A nanobody against the strands of MarR

A tyrosine stands out from a strand of the regulatory protein MarR, from Bacteroidaceae, with a leucine and a phenylalanine close by and polar loops around them. This is the site addressed by the nanobody (VHH) examined here. The structures and all effects on binding come from computation, not from experiment.

Target sequence: MEKESAAFRELMLQLFRTRMTFRRAVQRALKKTEAGITFEMLQVLRCLWEEQGISQQVLAERIAKGKAALSNLIMNLEKKNYVYRLENPSDRRNKQVFLSEEGSLFYKRISIALDAIYESAGVAIGLEKVKSMSADLKLTGDVLEKV

Starting nanobody: QVQLVESGGGLVQAGGSLRLSCAASGRTSSIFLMGWFRQAPGKEREIVGAIPSRNDAPYYADSVRGRVTISRDYAQNTVYLQMNSLKPEDTAVYYCAAIVRPRGTIYLTEDNMDYWGQGTQVTVSS

The two are predicted to dock like this:
Amino acid sequence: MEKESAAFRELMLQLFRTRMTFRRAVQRALKKTEAGITFEMLQVLRCLWEEQGISQQVLAERIAKGKAALSNLIMNLEKKNYVYRLENPSDRRNKQVFLSEEGSLFYKRISIALDAIYESAGVAIGLEKVKSMSADLKLTGDVLEKV
Amino acid sequence: QVQLVESGGGLVQAGGSLRLSCAASGRTSSIFLMGWFRQAPGKEREIVGAIPSRNDAPYYADSVRGRVTISRDYAQNTVYLQMNSLKPEDTAVYYCAAIVRPRGTIYLTEDNMDYWGQGTQVTVSS
């Protein structure tokens, strides 16, 4: 009982530390672009790259941010001409967000730098071990969803 | 200059389907977004749906969501509105519209469209 609890707690601590290390690596790559794009802004761009025209509500859920925080991120990205919105004033709850051409080009550039990070880490760890860890993390997430 | 020509309107029974076309000509490379509006007798012109030129993520008004699909043919500079499960309240003149000057937020209203087609009548009988 105590062995399982302590081991799982350590796993959760290592996941948190790994996430923070990943965030810092991405922030270094973003800083080199000099575009003034934060990690959070990049998460917005990534979500839009995967699916354009999603509502602000769906986008907030996908990046785990509150409505106000997302609205600020979108406003800053609009000022940079990286995103735009479609709004029907008769239905203000359905504001769809899109990548602009400039935002799409930026994401393509940063994706090359991100892919270099992923490849370097993947080679260092080994492809089969990375695949095994991904499966184990999925199982872990599924177990946690039920508790 | 951009010219928009709608076609495909007509009379259809409730529950039926109809496909409208909007062919764009002129400076079509300047088009940022194309949309469909409709105007029922005695009512204001309202958005039905829209699609940006550089992606395939259409917007649909709630009144038609789930019953319409917007698609396009890039080679023909044509946007389509497929309407299914038509109701008598869908009876209206349907207009194609375009925006050529994008802004950070695009309001899908009559006043914000740069170009309009002539309209095509859709009549849904009971």

Residues are numbered sequentially along each chain, without an antibody numbering scheme. At the outset, the binder's CDR3 runs alongside target residues R85 to E87, CDR2 reaches Y84, Q96 and F98, and CDR1 touches Y84 and L86. Each step makes one or more replacements in the binder and is compared with the working design, the best one so far.

Step 1. The replacements are F32→D in CDR1 and G104→A in CDR3. F32 rests against the target's Y84, while G104 forms a backbone hydrogen bond with its R85. Binding is predicted to weaken relative to the working design, and neither replacement is kept. The variant cannot be placed reliably on the target. Aspartate removes an aromatic contact and alanine restricts a flexible backbone, so either could be responsible.

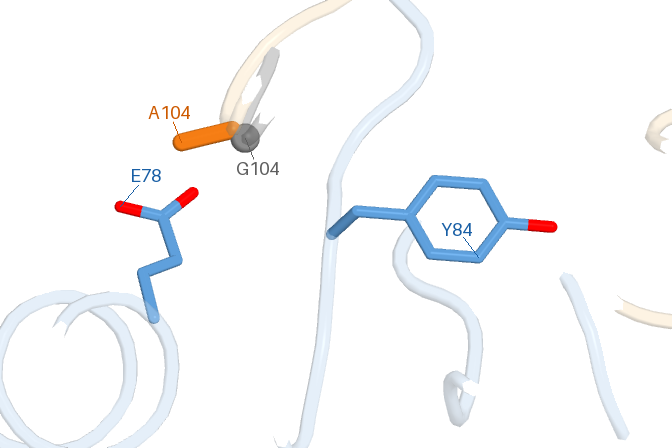
G104→A near E78 and Y84, with the old side chain in gray, the new one in orange and target residues in blue. Throughout, dashed lines are the polar contacts of just the one model drawn; the discussion ignores those that don't recur across predictions.

Step 2. L33→T alters a CDR1 residue that contacts the target's L86, and G104→W alters the glycine paired with R85. The computed effect is strongly unfavorable for binding, so both are dropped. No dependable binding arrangement emerges. Threonine offers L86 less hydrophobic surface, and tryptophan may crowd the backbone pairing, but their effects cannot be separated.

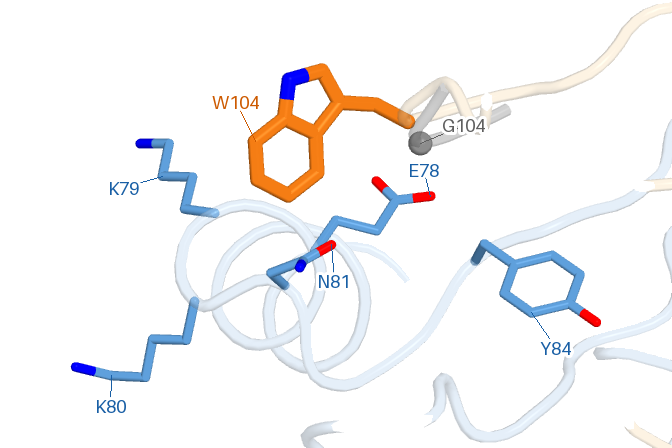
G104→W beside the target's E78, K79, K80, N81 and Y84.

Step 3. L108→S changes a CDR3 residue whose backbone is hydrogen-bonded to that of the target's E87. The variant shows poorer predicted binding, and leucine stays. Its position on the target becomes uncertain. Since serine can make the same backbone bond, that contact does not explain the loss; the leucine side chain may support the loop or shield the pairing from water.

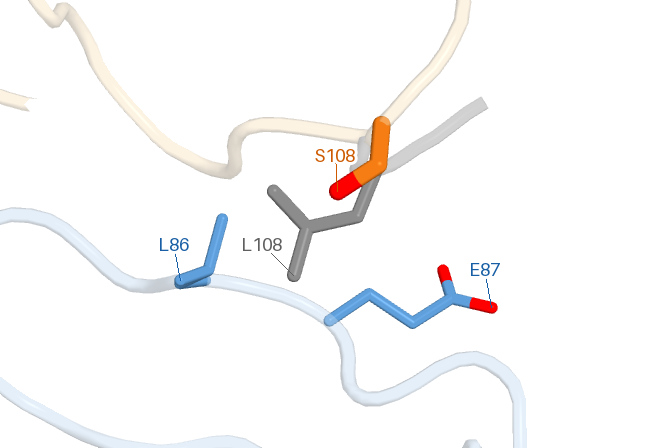
L108→S next to the target's L86 and E87.

Step 4. A57→Y in CDR2 is combined with T105→N in CDR3. A57 touches the target's F98, and T105 forms a hydrogen bond with E78. In the model, this variant underperforms the working design and is set aside. Y57 contacts both Q52 and F98, while N105 bonds to E87 in place of E78. Losing the E78 bond may outweigh the added contact, or tyrosine may be too bulky here.

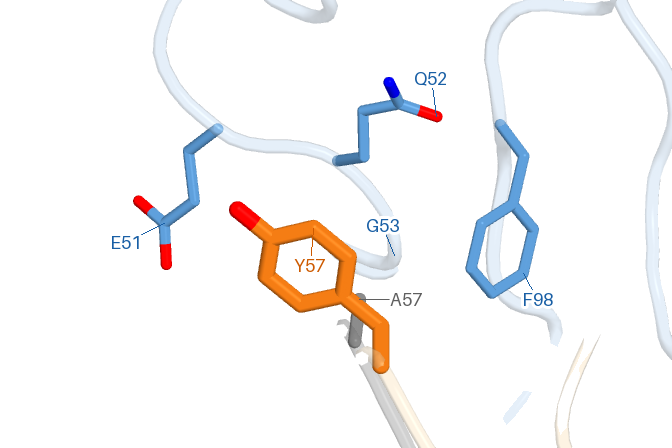
A57→Y with the target's E51, Q52, G53 and F98.

Step 5. N55→T replaces a CDR2 asparagine that forms a hydrogen bond with the target's Y84 and lies against F98. The complex is predicted to be tighter, and T55 enters the working design. Threonine keeps the F98 contact but gives up the hydrogen bond. Its methyl group may suit the aromatic ring better than an amide does. The binder's P52, initially against F98 alone, now also touches Y84 and L86, which suggests a closer seating of the loop.

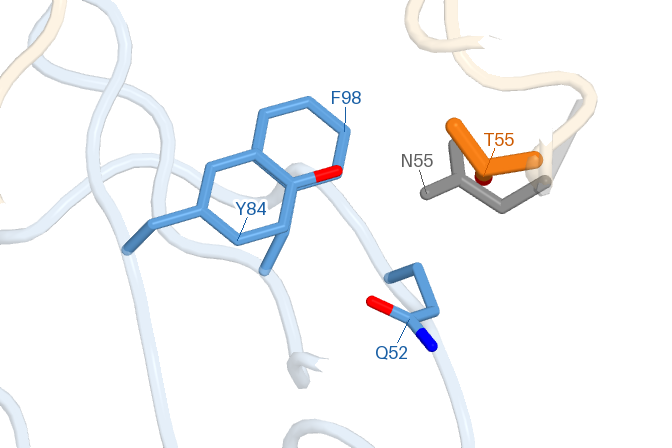
N55→T among the target's Q52, Y84 and F98.

Step 6. P52→F is paired with I106→L. P52 sits against the target's Y84, L86 and F98; I106, in CDR3, contacts Y84 and L86 and pairs its backbone with R85 and E87. Predicted binding is greatly weakened, and the pair is discarded. The model finds no convincing placement. Phenylalanine may overfill the space that proline occupies, while leucine lacks the branching near the backbone that suits isoleucine to an extended strand.

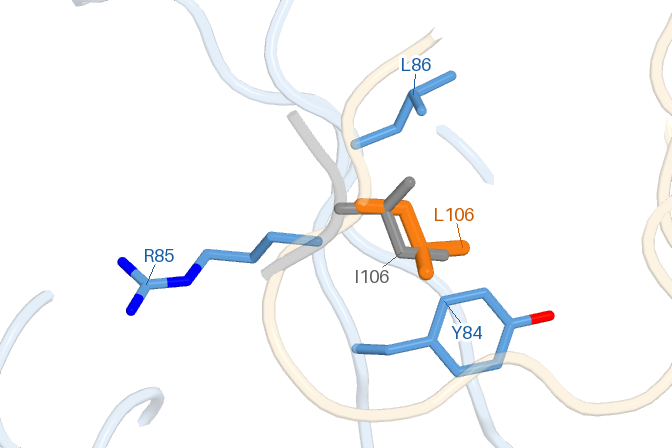
I106→L alongside the target's Y84, R85 and L86.

Step 7. P52→H alone changes the proline nestled among the target's Y84, L86 and F98. The predicted effect on binding is highly unfavorable, so proline remains. H52 forms a hydrogen bond with Y84 and touches Y84 and F98, but no longer L86. Elsewhere, the binder's T105 gains contact with R85, and its R54 loses a salt bridge to E101. A larger ring probably displaces CDR2, at a cost the new hydrogen bond cannot repay.

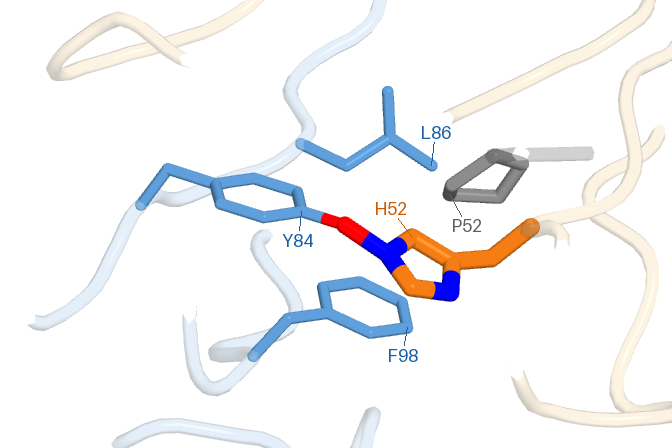
P52→H facing the target's Y84, L86 and F98.

Step 8. P52→Y, Y59→I and I106→W are made together. P52 and I106 both contact the target's Y84 and L86, while Y59 in CDR2 forms a hydrogen bond with N88 and leans on N88 and Q96. The variant shows much poorer computed binding and is not retained. Its orientation is unresolved. Two large aromatic rings may crowd the same patch, and isoleucine cannot supply the bond to N88. No single cause is isolated, though the result agrees with a need for compactness at binder position 52.

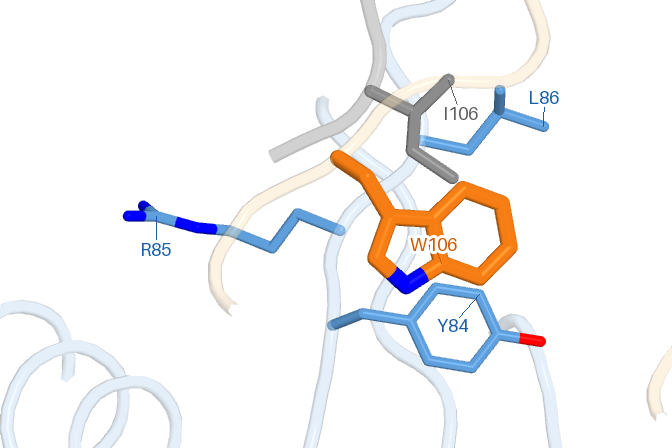
I106→W against the target's Y84, R85 and L86.

Step 9. Y59→E, I106→D and L108→P alter the residue touching the target's N88 and Q96, and two residues paired with its R85 to E87 strand. This variant is predicted to fall far short of the working design, which stands. No reliable complex is obtained. Aspartate would put a charge against Y84 and L86, proline lacks the amide hydrogen used in strand pairing, and glutamate adds negative charge near the loop bearing D91. Any of these could contribute.

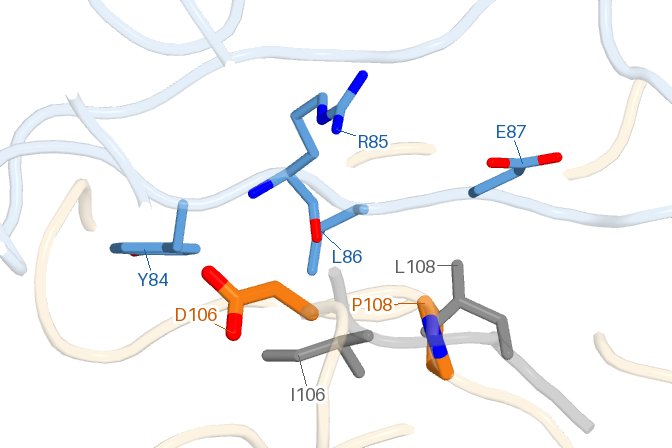
I106→D and L108→P, laid onto the earlier design's pose, beside the target's Y84, R85, L86 and E87.

Step 10. R54→N and A57→V both lie in CDR2, where R54 forms a salt bridge with the target's E101 and A57 touches F98. The modelled complex is likely tighter than before, and both replacements are carried forward. N54 gives up the salt bridge, but rests on Y84 and forms hydrogen bonds with it and with the backbone of L99. V57 contacts Q52 as well as F98. Short, well-placed hydrogen-bonding groups may be worth more here than a flexible charge pair, although valine may share the credit.

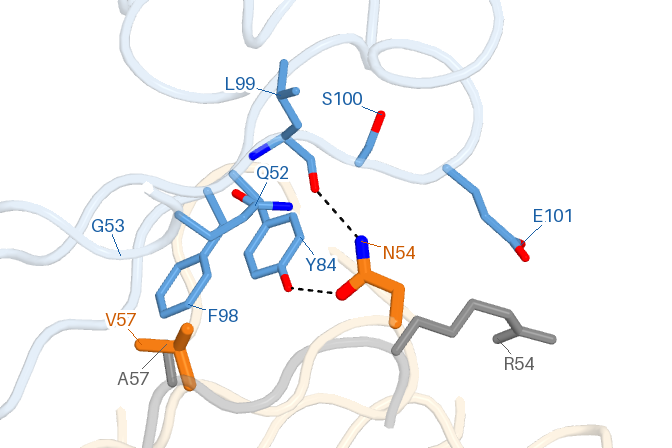
R54→N and A57→V near the target's Q52, Y84, F98, L99 and E101.

Step 11. The replacements are P58→A, Y59→H and P102→Q. The backbone of P58 bonds to the target's Q96, Y59 engages N88 and Q96, and P102 in CDR3 has no lasting target contact. Predicted binding improves, and all three join the working design. A58 keeps the backbone bond, H59 forms hydrogen bonds with both N88 and Q96, and Q102 still has no persistent partner. The binder's framework residue R65 also gains a salt bridge to D91, and its L108 now touches L86. Histidine plausibly fits between the two amides, but changes in loop shape from replacing the prolines could matter as much.

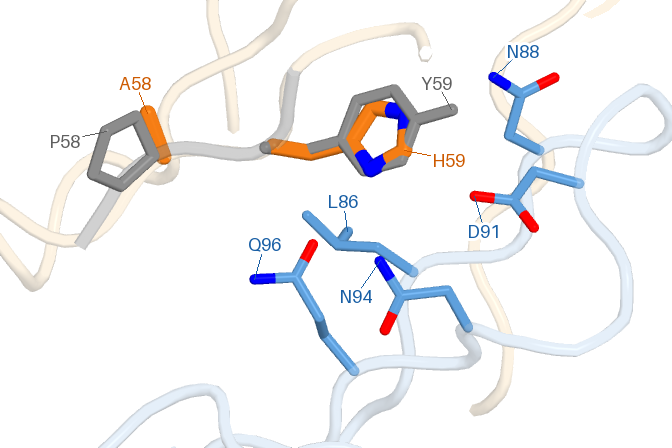
Y59→H and P58→A with the target's L86, N88, D91, N94 and Q96.

Step 12. F32→I, T105→S and L108→F are combined. F32 contacts the target's Y84, T105 now forms hydrogen bonds with E78 and R85, and L108 touches L86 while pairing with E87. The computed effect is markedly unfavorable for binding, and none is adopted. The variant has no well-defined placement. Each replacement preserves polar or hydrophobic character, which suggests that exact shape matters at one or more of these positions.

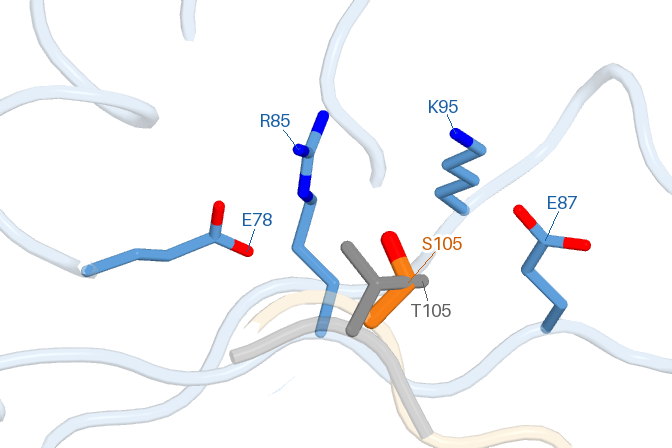
T105→S near the target's E78, R85, E87 and K95.

Step 13. N54→Y is paired with the reversion V57→A. N54 bonds to the target's Y84 and L99, and V57 contacts Q52 and F98. The variant shows poorer predicted binding, leaving the working design in place. A57 still touches both partners, but Y54 makes no sustained contact. In CDR3, T105 loses its bond to R85 and L108 its contact with L86. The lost asparagine bonds are the more evident explanation, though the two replacements are confounded.

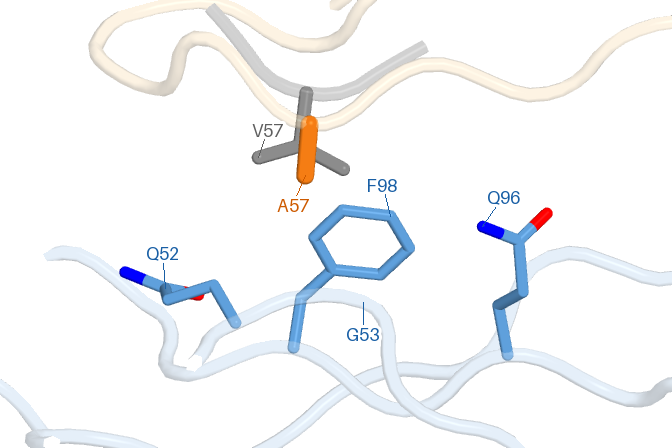
V57→A beside the target's Q52, G53, Q96 and F98.

Step 14. A58→V, H59→Y and L108→P change residues that bond, respectively, to the target's Q96, to N88 and Q96, and to E87. The variant is expected to bind far less well than the working design and is rejected. The model cannot settle on an arrangement. Tyrosine at binder position 59 was compatible with earlier complexes, so suspicion falls more on proline disrupting the strand pairing, as it may in step 9, or on the bulkier valine.

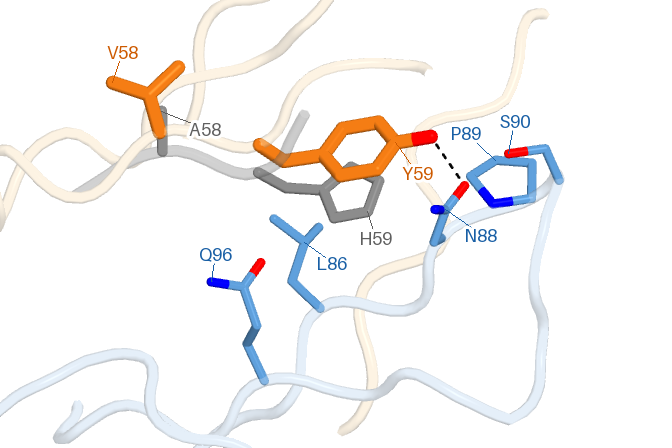
H59→Y and A58→V near the target's L86, N88, P89, S90 and Q96.

Step 15. N54→Y is made alone, replacing the asparagine bonded to the target's Y84 and the L99 backbone. The complex is predicted to be looser, and asparagine is retained. Y54 again finds no stable partner, and the binder's L108 again loses contact with L86. This replacement is therefore sufficient for a loss without V57→A, probably because the long ring cannot reproduce the short amide's hydrogen bonds.

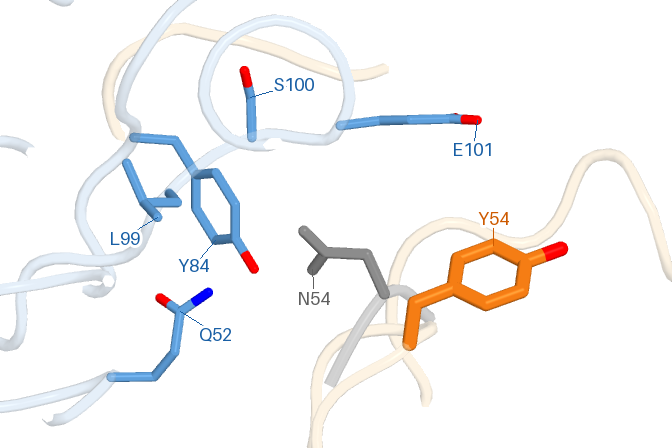
N54→Y with the target's Q52, Y84, L99, S100 and E101.

The best design overall is that of step 11, carrying R54→N, N55→T, A57→V, P58→A, Y59→H and P102→Q. Its predicted binding is far better than that of the starting nanobody, and its interface is modelled with confidence.

Final nanobody: QVQLVESGGGLVQAGGSLRLSCAASGRTSSIFLMGWFRQAPGKEREIVGAIPSNTDVAHYADSVRGRVTISRDYAQNTVYLQMNSLKPEDTAVYYCAAIVRQRGTIYLTEDNMDYWGQGTQVTVSS

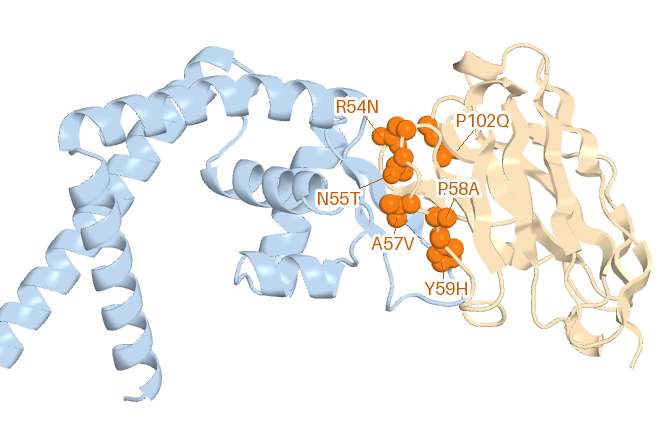
The whole final complex, with the target in pale blue, the binder in pale orange and side chains that differ from the start as orange spheres.

The predictions favor a binder that pairs its CDR3 backbone with the target's R85 and E87 while covering Y84, L86 and F98 with closely fitting side chains. In CDR3, this means keeping G104, T105 for its bonds to E78 and R85, and the aliphatic I106 and L108; in CDR1, it means keeping F32 and L33. Of these, only L108 is tested alone, so the case for the others is less certain.

In CDR2, the predictions favor compact residues: proline at 52 against the hydrophobic patch, asparagine at 54 for Y84 and the L99 backbone, and threonine at 55 against F98. Valine at 57, alanine at 58 and histidine at 59, facing the target's Q52, F98, Q96 and N88, are supported only in combination. The changes to avoid are larger rings at binder positions 52 and 54, serine at 108 and, more tentatively, proline, charge or added bulk in the paired stretch of CDR3.